# Mutating a nanobody against a Kyrpidia flagellar protein

The target is a flagellar protein from Kyrpidia, or possibly one domain of it.

Target sequence: MDFANCKRCGRIYRKVGREQICPACRREEEELYQKVREYVSEHRGATIMEVSEATGVDPDLVLQFLREGRLTVVSGENMRYPCERCGREITSGRFCDRCTAELARGLAPPKKEEDGKFHTRPGWTQRP

Starting nanobody, numbered sequentially rather than by an antibody scheme: EVQLVESGGGLVQAGGSLRLSCVASGITIRNLNMAWYRQPPGNERDWVATIISSLTFYADSVKGRFTVSRDNAKNTLYLQMNSLEPEDTATYYCWDRQNEIWGQGTLVTVSS

A model of the two together, with the target as the first chain:
């Protein structure tokens, strides 16, 4: 029987699987998710900041829902944030398609492109 | 007119620290999507870190060593760089995603 500290509230709880927060915090997150989902469904084109301000949900938690793929609505593409490896703008997950493929091949984190190109060049990328 | 002005670069030994500043004028940076990029000598610009409101994101090569932050009262974006390595040598630029404006850059040289 394993016990862990909840990553969100710090309380000790009985851990059953790979979860990192206690059941009470998980229930609270689900309530907050429902608020965010309802707002996003009614306000196509909202940014992460607009969703956070309107719902009162911490921007970090809104981002968490995006990374988990839970907010895959028709207009999710308007909530852009950087790939955690290369900074290219993405709308879900943690990594862009190119970085996902490189990580799946087990490549060392790398590299800047050698004398190469900016992988994402501000001012050259497609504006949303 | 909108301008971003970086400062705080210089020569530092490996293992050292620097804090870069990017002072904005003509816009209020609160809640903007802003980033730091760097251009090593002879190379193209690489992404370093992004801040969107309270959310921060880092390139793998700088995670745990660099911290991006924002002081809304001073209208200034910061990059705290710790445990610097020679590979961090570059000109560092701040960037405003919304207005697509770059600063002039500040040179950081890390000697071994």
């Amino acid at each position: 029987m394993d016990f862990a500290n909840c990553k969100r509230c710090g309380r000790i709880y009985r851990k059953v699987g790979r979860e990192q927060i206690c059941p009470a915090c998980r229930r609270e997150e689900e309530e907050l998710y429902q608020k965010v989902r309802e707002y996003v469904s009614e306000h196509r084109g909202a940014t992460i900041m607009e969703v956070s301000e309107a719902t009162g949900v911490d921007p970090d938690l809104v981002l968490q829902f995006l990374r988990e793929g839970r907010l895959t609505v028709v207009s999710g593409e308007n909530m852009r944030y950087p790939c955690e490896r290369c900074g290219r703008e993405i709308t879900s997950g943690r990594f862009c398609d190119r970085c996902t493929a490189e990580l799946a091949r087990g490549l060392a984190p790398p590299k800047k492109e050698e004398d190469g190109k900016f992988h994402t060049r501000p001012g050259w990328t497609q504006r949303p | 007119e909108v301008q971003l002005v970086e400062s705080g670069g210089g020569l530092v030994q490996a293992g050292g620290s620097l804090r870069l500043s990017c002072v904005a004028s003509g816009i209020t940076i609160r809640n903007l999507n802003m980033a730091w990029y760097r251009q090593p000598p002879g190379n193209e610009r690489d992404w370093v870190a992004t801040i969107i409101s309270s959310l921060t994101f880092y390139a793998d090569s700088v995670k745990g060593r660099f911290t991006v932050s924002r002081d809304n009262a001073k209208n200034t974006l910061y990059l705290q760089m710790n445990s610097l390595e020679p590979e961090d040598t570059a000109t560092y630029y701040c960037w405003d995603r919304q207005n697509e404006i770059w600063g002039q850059g500040t040179l950081v040289t890390v000697s071994s």

All structures and binding changes here are a model's predictions for each variant, and none is measured.

## Trial 1

The starting design, our first reference, receives p.Ser54Gly, p.Phe57Arg and p.Tyr58His in CDR2. Its Phe57 rests against target Leu63, Tyr81 and Pro82, while its Ser54 and Tyr58 graze target Pro59 and Glu84, respectively.

The variant ranks far worse and cannot be placed reliably. Putting charged arginine on a largely hydrophobic patch is one plausible cause.

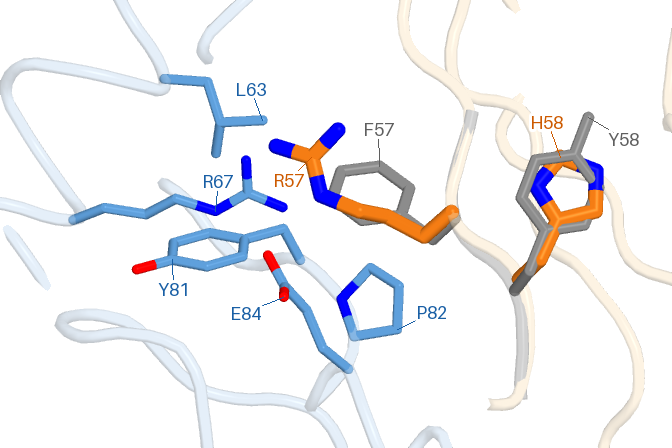
Binder mutations p.Phe57Arg and p.Tyr58His overlaid on the reference pose, with old side chains gray, new ones orange, and target residues, including Leu63, Pro82 and Glu84, blue. These views use one predicted model apiece and draw its polar contacts as dashes; some don't hold up in repeat predictions, and the text doesn't count them.

## Trial 2

Next come p.Asn31Glu, p.Ile52Glu and p.Phe57Ile. Binder Asn31, in CDR1, has no stable partner; Ile52 and Phe57 share the target patch around Tyr81.

The combination is predicted to be severely damaging, and no dependable pose emerges. Glu52 may have to shed water without gaining a compensating partner.

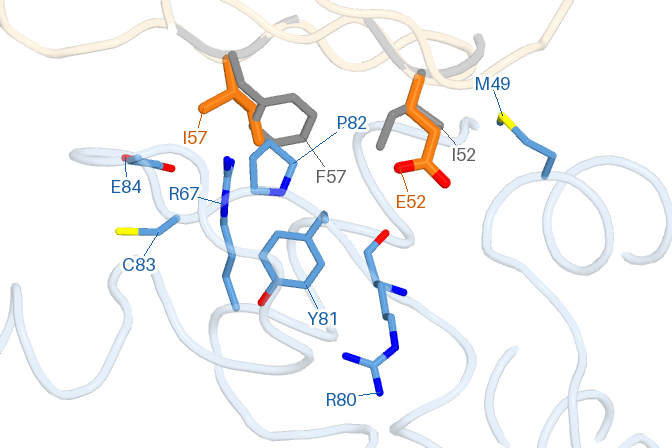
Mutations p.Phe57Ile and p.Ile52Glu on the reference pose, with target Tyr81 and Pro82.

## Trial 3

This trial combines p.Leu55Phe, p.Phe57Gly and p.Tyr58Arg. In CDR2, Leu55 covers target Pro59, Asp60 and Leu63, adjoining the patch under binder Phe57; Tyr58 skims target Glu84.

The mutations are predicted to be tolerated, ranking about level, and the reference stays. The binder docks differently, however: Phe55 meets target Arg80, Tyr81 and Pro82, while binder Gly57 and Arg58 make only glancing contact. The new ring may substitute for the lost one.

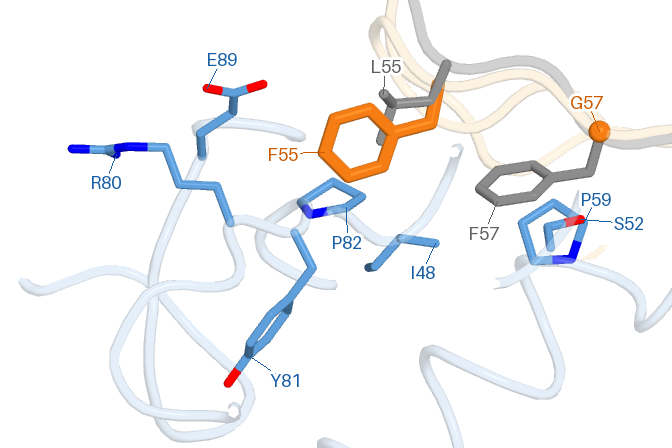
Mutations p.Leu55Phe and p.Phe57Gly with target Arg80, Tyr81 and Pro82, the old binder overlaid on the new pose.

## Trial 4

The mutations are p.Thr50Phe, p.Tyr58Asn and p.Arg97Gln. Binder Thr50 touches target Pro82, binder Tyr58 is peripheral, and Arg97 in CDR3 forms a salt bridge with target Glu89.

This is a far poorer predicted binder, with no credible pose. Crowding at position 50 or losing the charge pair could each be responsible.

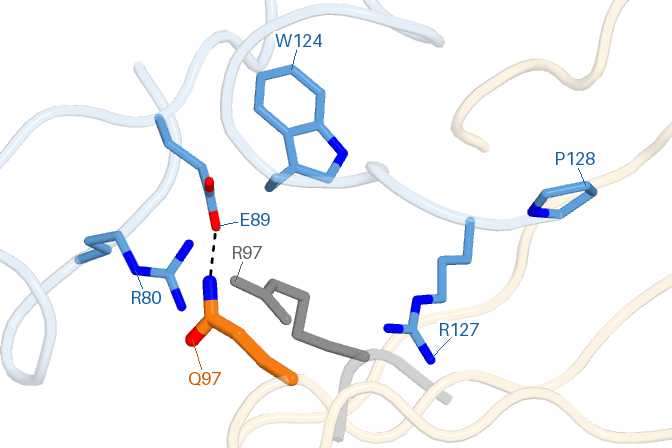
Mutation p.Arg97Gln with target Arg80 and Glu89.

## Trial 5

Here the binder takes p.Asn33His, p.Trp95Thr and p.Glu100Asp. In CDR1, Asn33 just reaches target Glu89. In CDR3, Trp95 lies against target Pro122 and Glu100 has no regular contact.

The variant ranks better and becomes the reference. In a shifted pose, His33 sits against target Arg80 and Glu89, hydrogen-bonding to the latter, while binder Thr95 and Asp100 have no steady partners. Binder Arg97 gains a backbone hydrogen bond to target Arg80, and binder Asp46 a salt bridge with target Lys112. Histidine, able both to pack and to donate a hydrogen bond, may explain the gain, though its effect is not isolated.

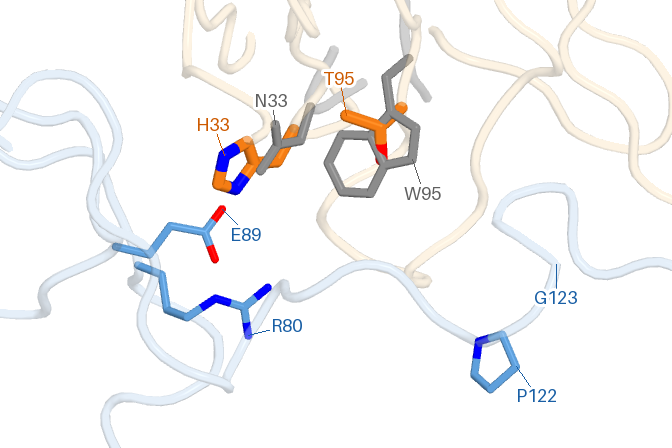
Mutations p.Asn33His and p.Trp95Thr with target Arg80, Glu89 and Pro122.

## Trial 6

Now come p.Ile52Arg, p.Arg97Gly and p.Asp100Gly. Binder Ile52 contacts target Tyr81, binder Arg97 holds target Arg80 and Glu89, and binder Asp100 is unengaged.

These changes are predicted to be highly damaging, leaving the pose uncertain. Glycine cannot keep the salt bridge, and the added glycines probably loosen CDR3.

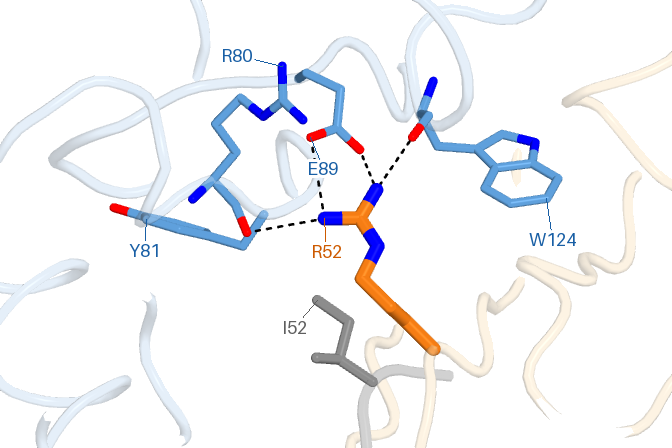
Mutation p.Ile52Arg with target Arg80 and Tyr81.

## Trial 7

The reference receives p.His33Arg, p.Ile52Glu and p.Asp100Glu. Its His33 and Ile52 together cover target Arg80, Tyr81 and Glu89; its Asp100 lacks a partner.

The result ranks far worse, without a trustworthy pose. As in trial 2, a charge replacing Ile52 is suspect, although arginine may also fit poorly where histidine sat.

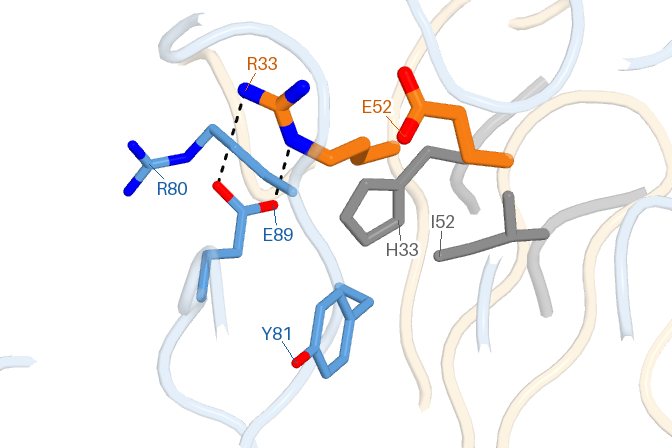
Mutations p.His33Arg and p.Ile52Glu with target Arg80, Tyr81 and Glu89.

## Trial 8

This variant carries p.Thr50Glu, p.Leu55Trp and p.Gln98Trp. Binder Thr50 meets target Pro82, binder Leu55 lies on the target helix around Asp60, and Gln98 in CDR3 hydrogen-bonds to target Asn78.

A much poorer predicted binder results, with no reliable placement. Bulky tryptophans and a charge beside proline may be hard to accommodate.

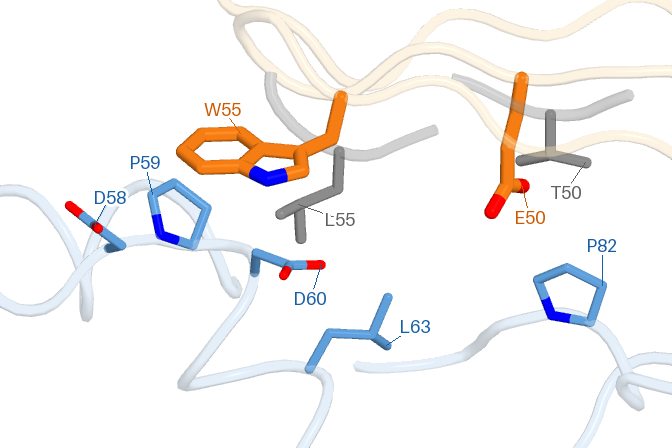
Mutations p.Leu55Trp and p.Thr50Glu with target Asp60, Leu63 and Pro82.

## Trial 9

The next set is p.Arg30Ser, p.Ser54Thr and p.Leu55Lys. Binder Arg30 and Ser54 make no lasting contact, whereas Leu55 covers target Pro59, Asp60 and Leu63.

The set is predicted to be advantageous and is carried forward. The pose shifts, and Thr54 nestles against target Asp60, forming hydrogen bonds that include a backbone one. Binder Ser30 remains unengaged. Binder Lys55 still touches target Leu63 but approaches the similarly charged Arg67. The new bonds may outweigh that repulsion.

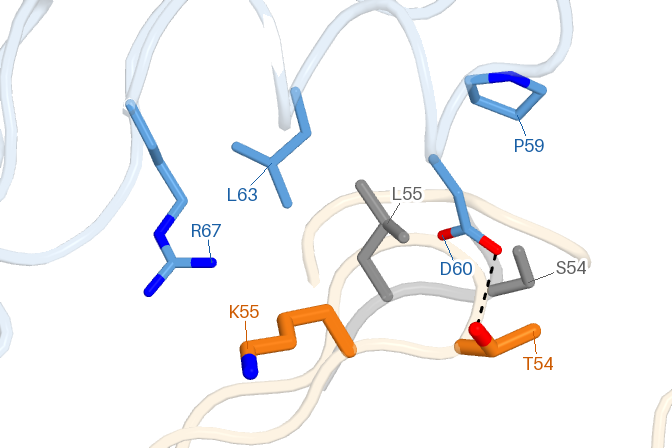
Mutations p.Leu55Lys and p.Ser54Thr with target Asp60, Leu63 and Arg67.

## Trial 10

CDR2 receives p.Ile52Met, p.Thr54Arg and p.Phe57Leu. Its Ile52 now touches target Leu63 and Tyr81, its Thr54 bonds to target Asp60, and its Phe57 spans target Leu63, Arg67, Pro82 and Glu84.

The variant ranks far worse and finds no convincing pose. Positions 52 and 57 remain hydrophobic, so perhaps shape matters, or arginine is too large at 54.

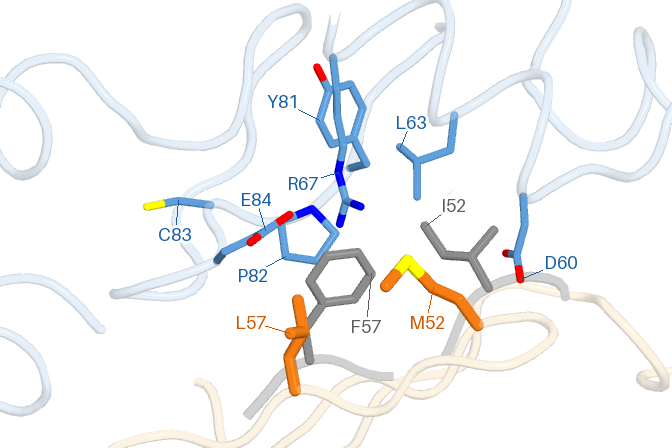
Mutations p.Phe57Leu and p.Ile52Met with target Leu63, Tyr81 and Pro82.

## Trial 11

This trial introduces p.Asn31Arg, p.Ser53Arg and p.Phe57Tyr. Binder Asn31 touches target Met49, binder Ser53 meets target Pro59 and hydrogen-bonds to Asp60, and binder Phe57 covers the patch around target Leu63.

Together they are predicted to be strongly damaging, and the pose is unresolved. The long arginines may crowd the interface, or tyrosine's hydroxyl may be unwelcome.

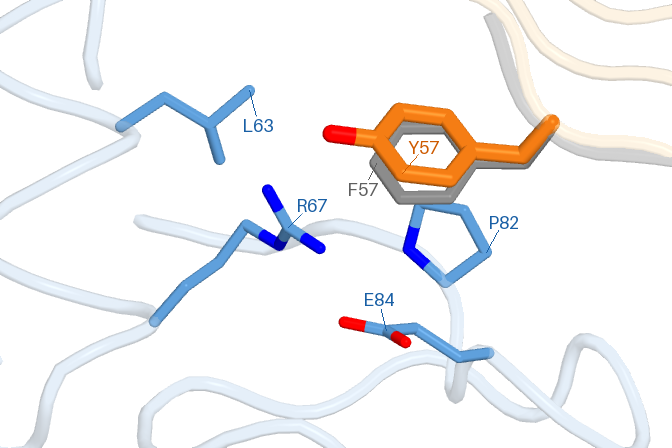
Mutation p.Phe57Tyr on the reference pose, with target Leu63, Arg67 and Pro82.

## Trial 12

The mutations are p.Asn31Gly, p.Ser53Gly and p.Lys55Leu. Binder Asn31 and Ser53 contact target Met49, Pro59 and Asp60 between them; binder Lys55 lies on target Leu63, near Arg67.

This better predicted binder becomes the reference. As the pose adjusts, the restored Leu55 covers target Pro59, Asp60 and Leu63, and both glycines brush target Met49. Binder Thr54 loses its hydrogen bonds to target Asp60. Nonpolar packing and relief of charge repulsion plausibly compensate, though the glycines may contribute.

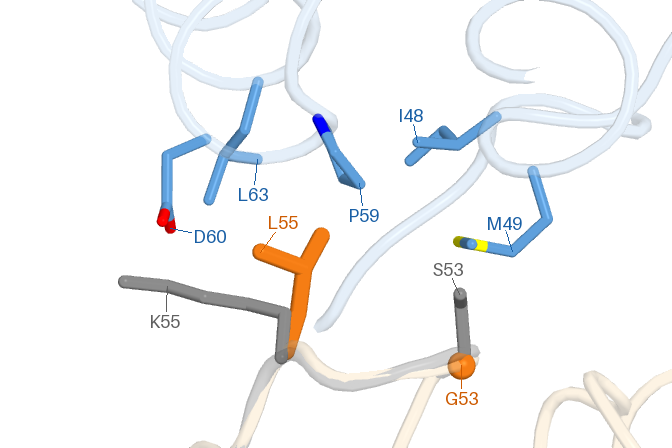
Mutations p.Lys55Leu and p.Ser53Gly with target Met49, Pro59 and Leu63, the old binder overlaid on the new pose.

## Trial 13

Next are p.Gly53Glu, p.Leu55Gly and p.Phe57Ser. Binder Gly53 grazes target Met49, while binder Leu55 and Phe57 both press on target Leu63.

The variant ranks far worse. It docks differently, with Ser57 hydrogen-bonding to target Ser52 and touching Pro59, and binder Glu53 and Gly55 making little contact. Unlike in trial 3, no new ring replaces Phe57, which may explain the contrast.

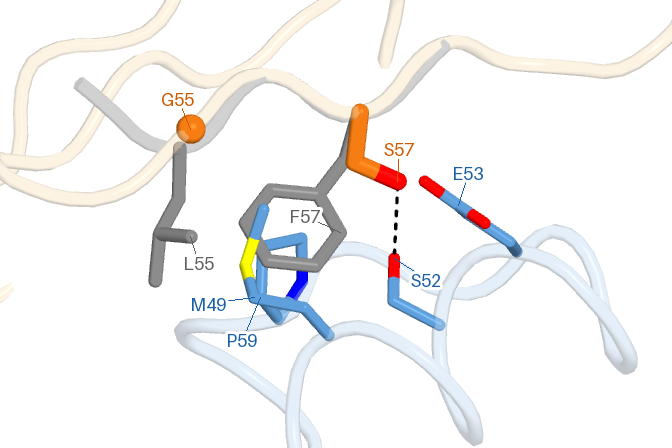
Mutations p.Phe57Ser and p.Leu55Gly with target Met49, Ser52 and Pro59, the old binder overlaid on the new pose.

## Trial 14

Tyrosines enter through p.His33Tyr, p.Phe57Tyr and p.Arg97Tyr. Binder His33 and Arg97 both engage target Arg80 and Glu89; binder Phe57 rests on target Leu63 and Pro82.

The trio is predicted to be very damaging and yields no dependable pose. Disrupting the polar network around target Glu89 is a likely contributor.

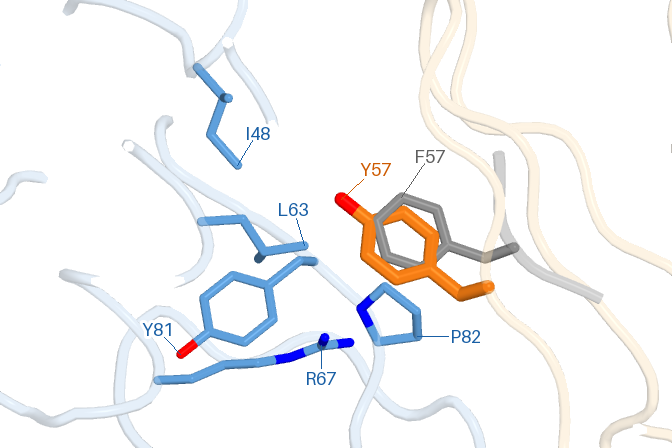
Mutation p.Phe57Tyr with target Leu63, Tyr81 and Pro82.

## Trial 15

CDR2 takes p.Ile52Val, p.Gly53Ser and p.Thr54Ser. Its Ile52 leans on target Tyr81, while its Gly53 and Thr54 skim the target around Met49.

The design ranks far worse. In a shifted pose, both serines hydrogen-bond to target Asp60, but Val52 meets target Leu63 instead of Tyr81, and binder Leu55 leaves target Pro59 and Asp60. Exposed hydrogen bonds, which compete with water, may not repay the lost packing.

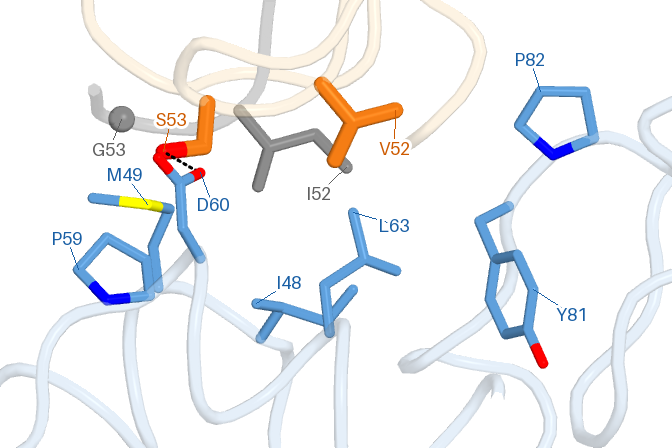
Mutations p.Ile52Val and p.Gly53Ser with target Asp60, Leu63 and Tyr81.

## Trial 16

This trial applies p.Gly31Leu, p.Gly53Ala and p.Leu55Phe. Both binder glycines lightly touch target Met49, and binder Leu55 covers target Pro59, Asp60 and Leu63.

The outcome is a poorer predicted binder. Each new side chain finds target contacts: Leu31 with Met49, Ala53 with Pro59, and Phe55 with Asp60, Leu63 and Arg67. Yet the pose moves, and binder His33 stops packing against target Arg80 and Glu89. Added bulk may disturb the fit elsewhere.

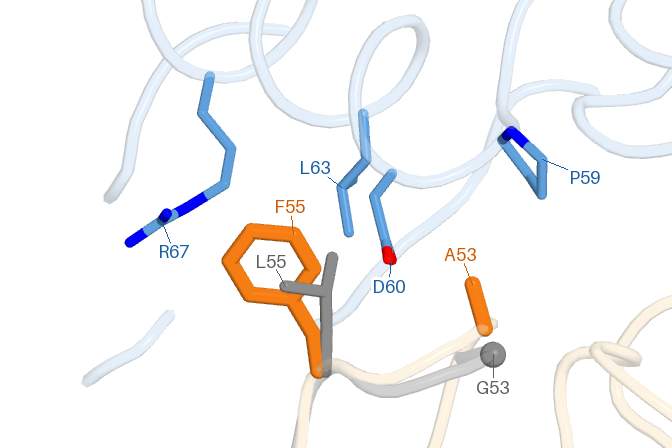
Mutations p.Leu55Phe and p.Gly53Ala with target Pro59, Leu63 and Arg67, the old binder overlaid on the new pose.

## Trial 17

The reference receives p.Gly31His, p.Arg97Lys and p.Gln98Met. Its Gly31 grazes target Met49, its Arg97 bonds to target Arg80 and Glu89, and its Gln98 hydrogen-bonds to target Asn78.

The variant ranks worse. With the pose shifted, Lys97 and Met98 touch target Glu89 and Asn78, respectively, without the former salt bridge or hydrogen bonds; binder His31 has no stable partner. Positive charge alone seems insufficient to replace arginine's reach and geometry.

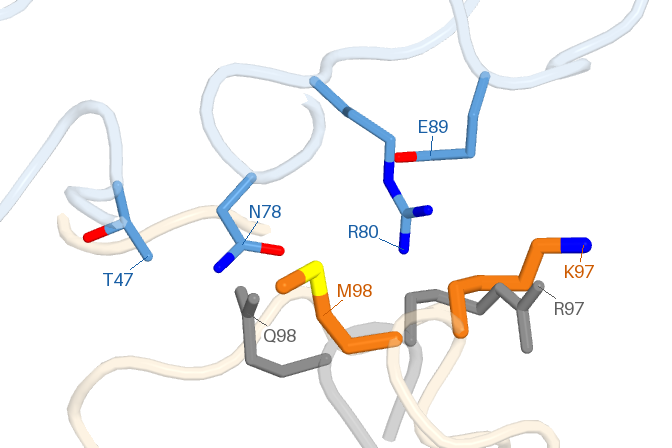
Mutations p.Arg97Lys and p.Gln98Met with target Asn78, Arg80 and Glu89.

## What this target wants

The best design comes from trial 12 and ranks far better than the start. It carries p.Arg30Ser, p.Asn31Gly, p.Asn33His, p.Ser53Gly, p.Ser54Thr, p.Trp95Thr and p.Glu100Asp, and its interface is confidently predicted.

Final sequence: EVQLVESGGGLVQAGGSLRLSCVASGITISGLHMAWYRQPPGNERDWVATIIGTLTFYADSVKGRFTVSRDNAKNTLYLQMNSLEPEDTATYYCTDRQNDIWGQGTLVTVSS

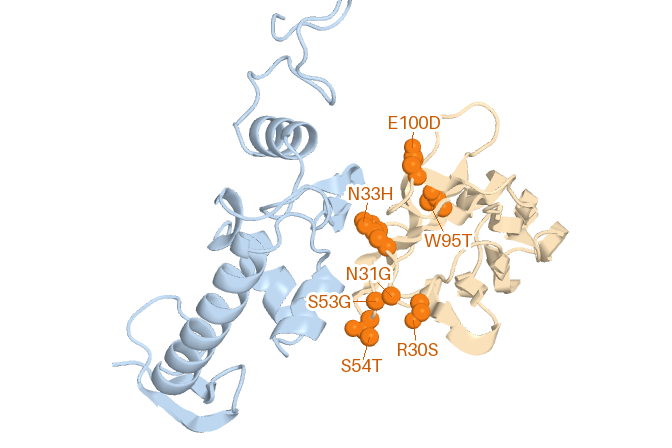
The final complex, with the target pale blue, the binder pale orange and side chains that differ from the start as orange spheres.

In this pose, the predictions favor a closely fitted hydrophobic patch on the binder: Ile52 against target Tyr81, Leu55 along the target helix bearing Pro59, Asp60 and Leu63, and Phe57 across target Leu63 and Pro82. The binder's compact Thr50 and framework Trp47 also cover target Pro82.

They also favor specific polar groups on the binder: His33 and Arg97 facing target Arg80 and Glu89, and the Gln98 amide facing target Asn78. Small residues appear to suit binder positions 31 and 53.

The predictions disfavor sets that put charge at binder positions 50, 52 or 57, replace Arg97, or strip both Leu55 and Phe57. Because mutations always arrive together, each single-position preference remains an inference.